The target was small ribosomal subunit protein uS19, from Archaea.

Target sequence: MALRELKFYGKSQEELKQMSIKEFAQLVPARQRRSLLKGFSDAQKSFLKKLEKKGNNVKTHCRNMIVIPQLLDRNIMIYSGKEFVPLTITVEMLGHYLGEFVMTRRKVSHNAPGIGATKSSSSISVR

Starting binder: PSIRDRLVSFLMENGLSYREARRFLRVIERNGFSDDKIREALEELKEMSRARIRRLVRFHIRHN

Folding the sequences together gives this model.
Amino acid sequence: MALRELKFYGKSQEELKQMSIKEFAQLVPARQRRSLLKGFSDAQKSFLKKLEKKGNNVKTHCRNMIVIPQLLDRNIMIYSGKEFVPLTITVEMLGHYLGEFVMTRRKVSHNAPGIGATKSSSSISVR
Amino acid sequence: PSIRDRLVSFLMENGLSYREARRFLRVIERNGFSDDKIREALEELKEMSRARIRRLVRFHIRHN
């Protein structure tokens, strides 16, 4: 794929995947850097371990996990507040939180006129 | 129109400024892309959502 050949941070995607977490942390904003240097939570470590074993389609609630290069090109399922939503990790997501790419309004997509916020909460009285 | 002109036009149709589109073209050129490779990249971009296109381009402009 042609776009994969573009370098970022002076490195290819393969070189980025070889970086330590400490090295990658230097490329992200200070808040994310401090979080990465502190280490992953048990839930985040469990997610990474499952992803390494299964390769793809691992469910996670870790919306506050920072996208690291080891996640690139993986398909995951991230919790949106009600259900798990598929997400493919791409290079432009690096350094951002996973939750930034999941619309918590997916439930709100049920808000076709007449069904959404008003009707379901107040008009069920017929039953 | 040249493939470079088509790339710039496509990016602007998807919400990028002319300046952003030209900066991305310069990233492409610095990476040594031939006209054929630019054409492949354009086809790849066409398969993306507008939001992803903008984020990807801005990422490369910032970090290249």
């Amino acid at each position: 794929m042609a776009l994969r050949e573009l370098k970022f941070y002076g490195k290819s995607q393969e070189e980025l995947k070889q970086m330590s977490i400490k090295e990658f942390a230097q490329l992200v904003p200070a808040r994310q850097r401090r979080s990465l240097l502190k280490g992953f939570s048990d839930a985040q470590k469990s997610f990474l371990k499952k992803l390494e074993k299964k390769g793809n389609n691992v469910k996670t609630h870790c919306r506050n996990m920072i996208v690291i290069p080891q996640l690139l090109d993986r398909n995951i399922m991230i919790y949106s507040g009600k259900e798990f939503v598929p997400l493919t990790i791409t290079v432009e997501m690096l350094g951002h939180y996973l939750g930034e790419f999941v619309m918590t309004r997916r439930k709100v997509s049920h808000n076709a006129p007449g069904i959404g916020a008003t009707k379901s909460s107040s008009s069920i009285s017929v039953r | 129109p040249s493939i470079r002109d088509r790339l710039v036009s496509f990016l602007m149709e998807n919400g990028l400024s002319y300046r952003e589109a030209r900066r991305f073209l310069r990233v492409i050129e610095r990476n040594g892309f031939s006209d054929d490779k630019i054409r492949e990249a354009l086809e790849e971009l066409k398969e993306m959502s507008r939001a992803r296109i903008r984020r990807l381009v801005r990422f490369h402009i910032r970090h290249n």

All structures and binding effects described here were predicted, and none were measured.

The first mutant, R52L in binder helix 4, was expected to reduce affinity sharply. Arginine had rested against target T90 and formed a salt bridge with target E92, whereas with leucine the binder could not be placed reliably. A purely hydrophobic side chain may have been a poor partner for this polar pair. The starting binder remained the parent sequence.

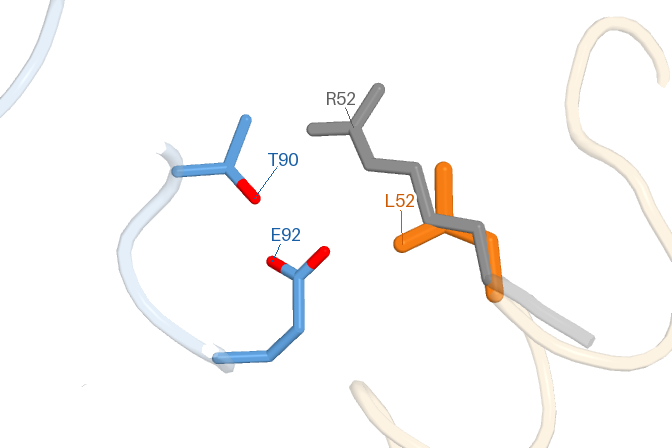
R52L near target T90 and E92, with the old side chain in gray, the new one in orange and target residues in blue. Throughout, dashed lines are the polar contacts of just the one model drawn; the text counts only contacts that most of the models share.

R55E, one turn further along, was expected to hurt badly and was discarded. The arginine had lain against target E92 and F101, and the mutant gave no dependable binding arrangement. Reversing the charge probably set up repulsion with target E92.

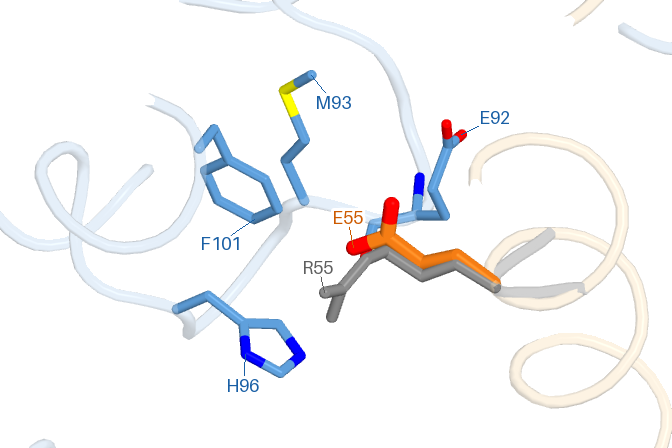
R55E, overlaid on the parent's pose, with target E92, M93, H96 and F101.

H60V, also in helix 4, was expected to enhance affinity. Histidine had touched only target L6, while valine reached both L6 and F8, suggesting that a compact nonpolar side chain suited this hydrophobic patch. Elsewhere, binder F24 lost contact with target L6, binder F33 lost target E5, and binder N31 lost its hydrogen bond to the target K7 backbone. This mutant became the parent sequence.

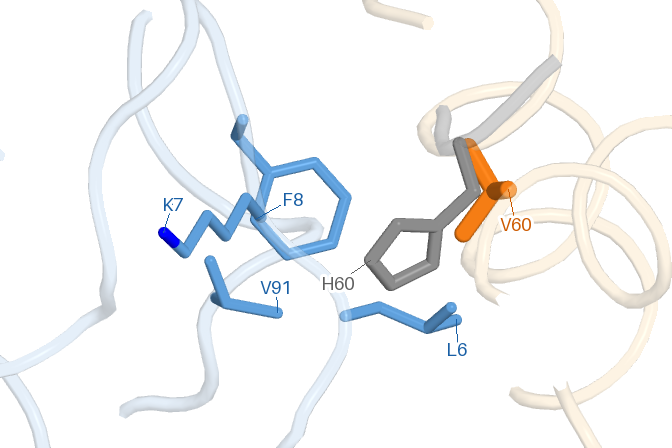
H60V among target L6, K7, F8 and V91.

At the binder's C-terminus, N64F was expected to reduce affinity greatly and was not kept. Asparagine had hydrogen-bonded to the backbone of target K7. A phenylalanine side chain cannot make that bond, which may explain why no convincing complex emerged.

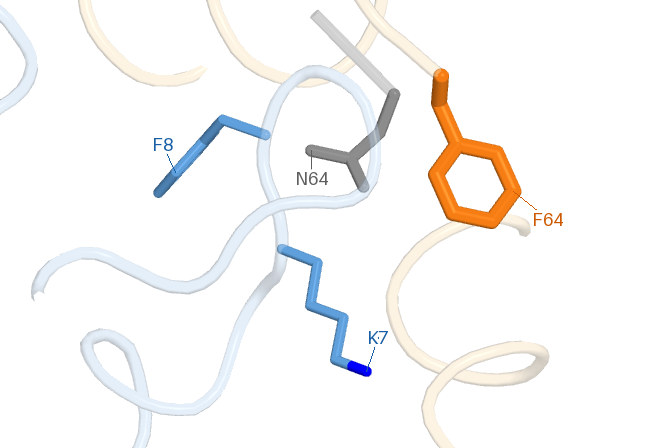
N64F beside target K7 and F8.

H63A, at the end of helix 4, was expected to help a great deal. In the parent sequence, histidine had touched and hydrogen-bonded to target Y9. Alanine contacted both target F8 and Y9 and made a backbone-to-backbone hydrogen bond with Y9, restoring a pattern seen in the starting binder. The smaller side chain plausibly let the two main chains meet more easily. H63A joined H60V in the parent sequence.

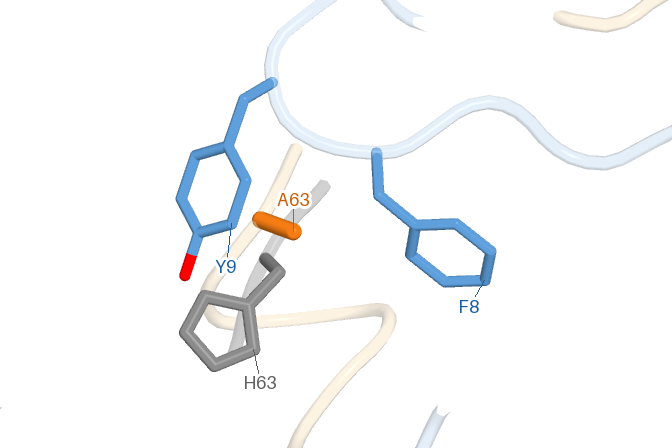
H63A beside target F8 and Y9.

In helix 3, A41G was expected to leave affinity about the same. Alanine had sat against target L3, whereas glycine only grazed target A2 and L3. The methyl group apparently contributed little, but with nothing gained, alanine stayed.

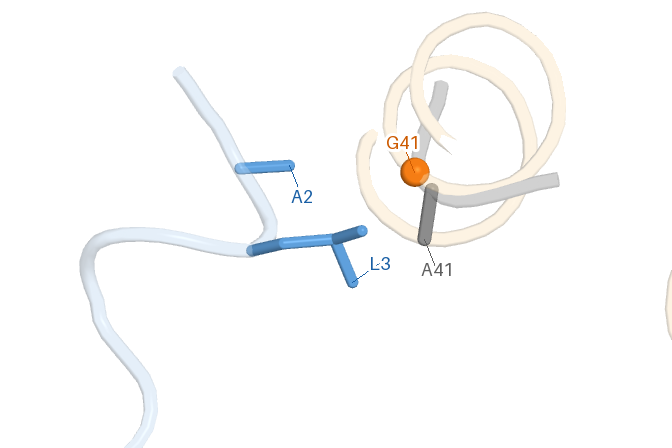
A41G near target A2 and L3.

Back in helix 4, V60I was expected to reduce affinity. Both side chains contacted target L6 and F8, so the contacts did not explain the difference. Isoleucine's extra carbon may have been awkward in a snug space. Valine was retained.

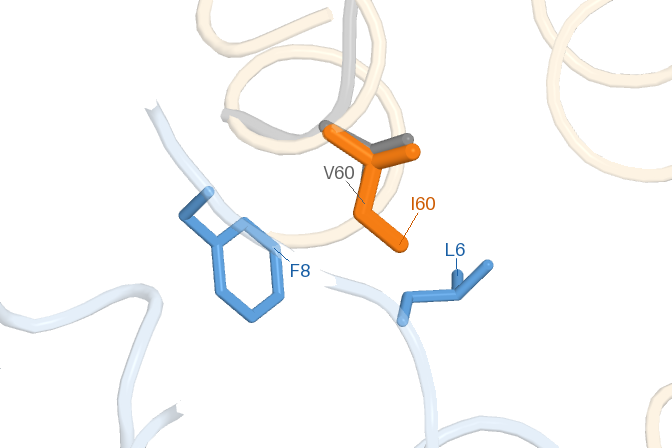
V60I with target L6 and F8.

The helix 3 change E44V was expected to hurt severely. Glutamate had lain along target M1, A2 and L3 and hydrogen-bonded to the backbone of the last two. Valine made neither bond, and the binder sat differently, with this residue touching target M1 and L6. Backbone NH groups at the start of a helix lack partners within it, so the carboxylate had probably capped the target helix and helped orient the binder.

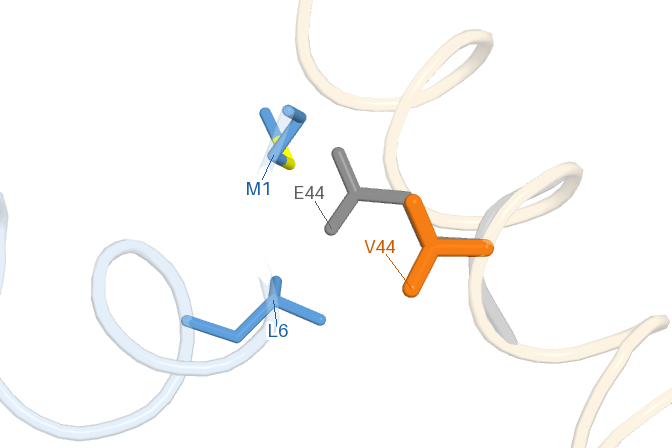
E44V with target M1 and L6, the parent binder overlaid on the mutant's pose.

E44W, at the same position, was expected to reduce affinity steeply. Tryptophan kept only the contact with target L3 and made neither hydrogen bond. Binder L56 gained target L3, but binder K37, R52 and V60 lost target A2, T90 and F8, respectively. Bulk seemed no substitute for a hydrogen-bond acceptor, and glutamate stayed in the parent sequence.

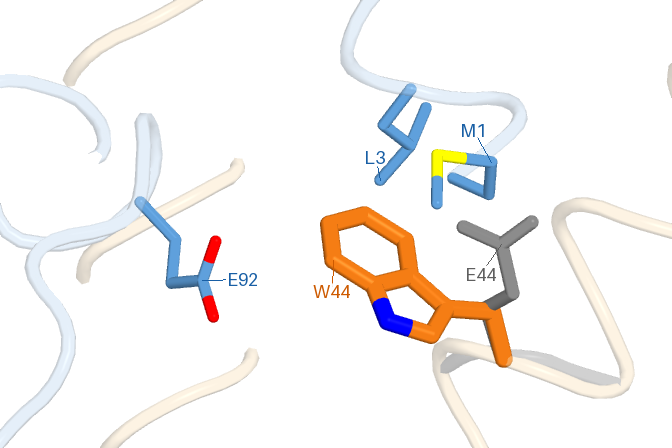
E44W with target M1, L3 and E92, the parent binder overlaid on the mutant's pose.

The double mutant K37E+A63G, spanning helices 3 and 4, was expected to hurt. Lysine had contacted target A2 and formed a salt bridge with target E5, while glutamate merely brushed A2. Glycine preserved the backbone bond to target Y9 but gave up alanine's packing against F8 and Y9, and binder R55 picked up target H96. Charge repulsion, lost packing or glycine's flexibility could each have contributed, since neither change was tested alone. Neither was kept.

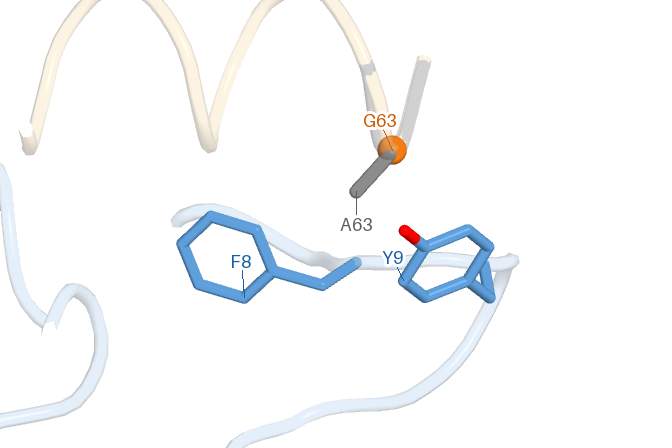
A63G, from K37E+A63G, beside target F8 and Y9.

N31Y+A41F, in helices 2 and 3, was expected to reduce affinity drastically and was dropped. Asparagine had touched target L6 and alanine target L3, but the mutant could not be positioned with any certainty. One or both aromatic rings may have crowded the target's first helix.

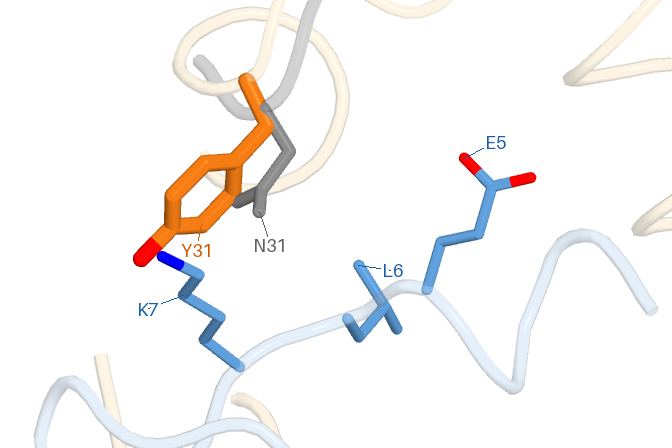
N31Y, from N31Y+A41F, overlaid on the parent's pose with target E5, L6 and K7.

R52T, in helix 4, was expected neither to help nor to hurt appreciably. Threonine still touched target E92 but lost the salt bridge and the contact with target T90. Binder R55 gained target H96, while binder F59 lost target E92. The salt bridge thus appeared dispensable when a small polar residue stood in, although the parent sequence kept arginine.

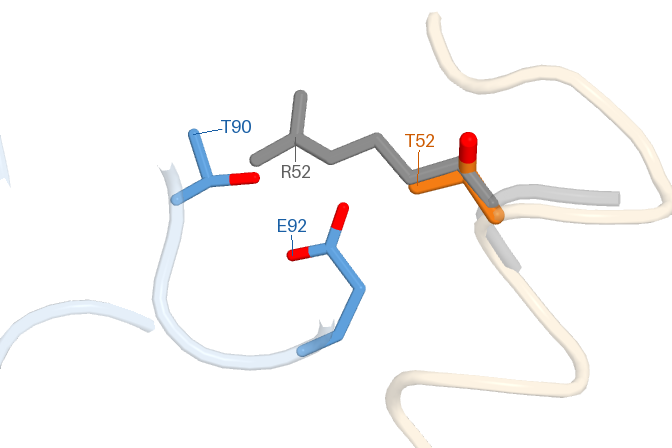
R52T near target T90 and E92.

R52I was expected to hurt heavily and was set aside. Where arginine had engaged target T90 and E92, isoleucine found no lasting contact. Isoleucine branches as threonine does but is larger and has no hydroxyl. Together with R52L, this suggested that the site tolerated losing the charge far better than gaining a sizeable hydrophobic group.

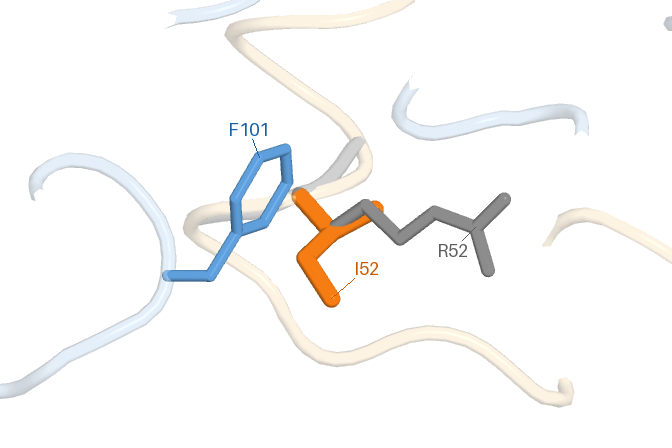
R52I with target F101, the parent binder overlaid on the mutant's pose.

With L56M, midway along helix 4, affinity was expected to stay roughly level. Leucine had contacted target E92, and methionine added target V91. The extra reach of a flexible chain seemed to be worth little, so the change was not adopted.

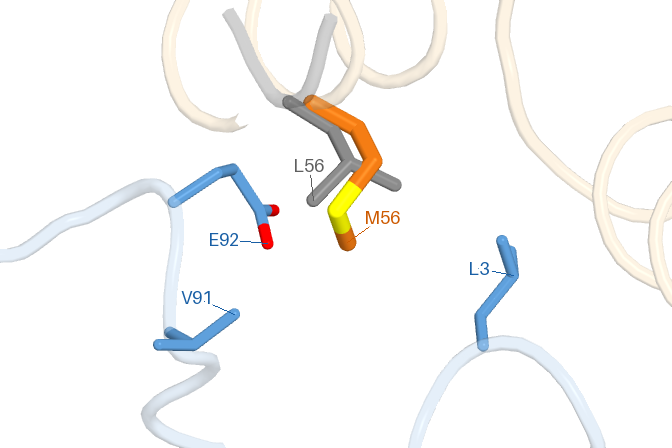
L56M among target L3, V91 and E92.

One turn later, F59H was expected to reduce affinity greatly. Phenylalanine had nestled among target F8, Y9, V91, E92 and L94. Histidine lost the packing against Y9 and V91, though it hydrogen-bonded to Y9 and the E92 backbone, and binder F24 regained target L6. The new polar bonds apparently could not replace a nonpolar ring in this largely hydrophobic pocket, and phenylalanine stayed.

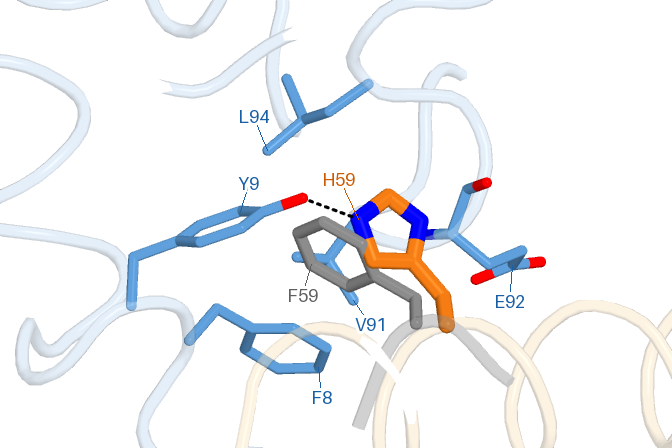
F59H among target F8, Y9, V91, E92 and L94.

N31Q+L56F, in helices 2 and 4, was expected to enhance affinity. Glutamine, one carbon longer than asparagine, kept the contact with target L6 and also reached target K7, hydrogen-bonding to its backbone. Where leucine had touched only target E92, phenylalanine spanned L3, L6, V91 and E92, although binder V60 lost target L6. The added bond, the broader packing or both may have been responsible, as the changes were not tested separately. Both entered the parent sequence.

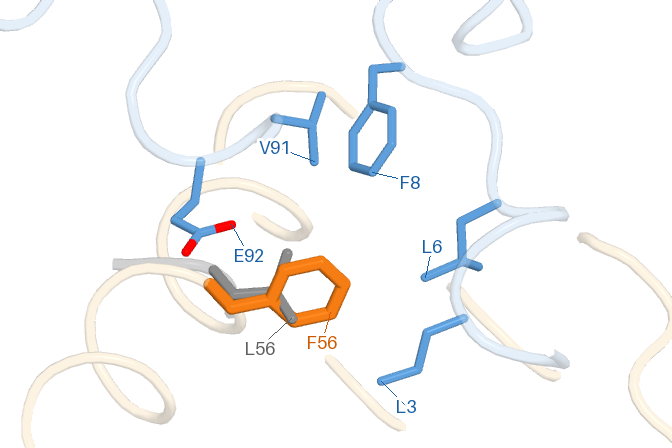
L56F, from N31Q+L56F, among target L3, L6, F8, V91 and E92.

R50Q, in helix 4, was expected to make little difference to affinity. Neither residue held a consistent contact with the target, as would fit a position outside the interface. The change was not carried forward.

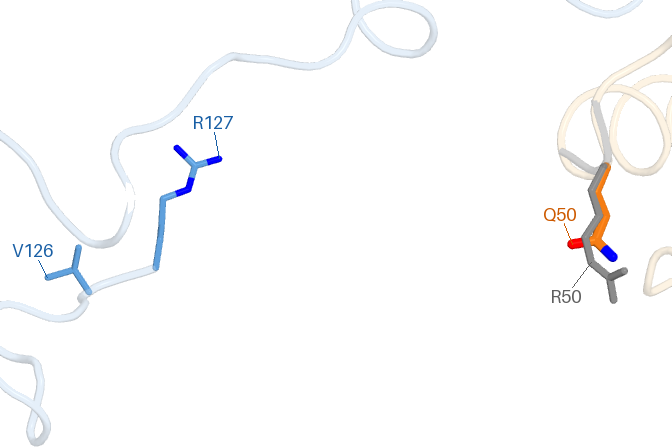
R50Q with target V126 and R127.

The best design overall carried N31Q+L56F+V60 and A63 in place of the two starting histidines, in full N31Q+L56F+H60V+H63A. Together these changes were expected to enhance affinity greatly over the starting binder, and the interface was predicted with confidence.

Final binder: PSIRDRLVSFLMENGLSYREARRFLRVIERQGFSDDKIREALEELKEMSRARIRRFVRFVIRAN

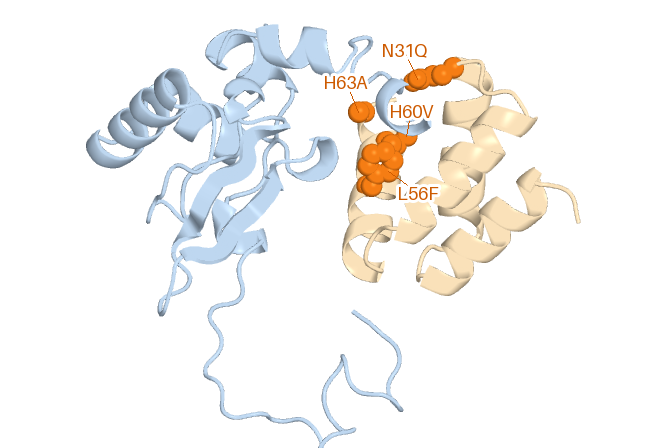
The final complex, with the target in pale blue, the binder in pale orange and side chains that differ from the start as orange spheres.

The predictions favored a binder that covered target L3, L6, F8, Y9, V91 and L94 with nonpolar side chains of well-matched size. On the binder, that meant phenylalanine rather than histidine at 59, valine rather than histidine or isoleucine at 60, and a small alanine at 63, where the backbone paired with target Y9. Phenylalanine at 56 and glutamine at 31 were favored as a pair.

Around that core, the predictions favored polar binder residues: E44 to bond to the backbone of target A2 and L3, N64 to bond to that of target K7, R55 beside target F101, and arginine or threonine at 52 beside target E92. They argued against hydrophobic replacements at binder positions 44, 52 and 64, a negative charge at 55, and the combinations K37E+A63G and N31Y+A41F.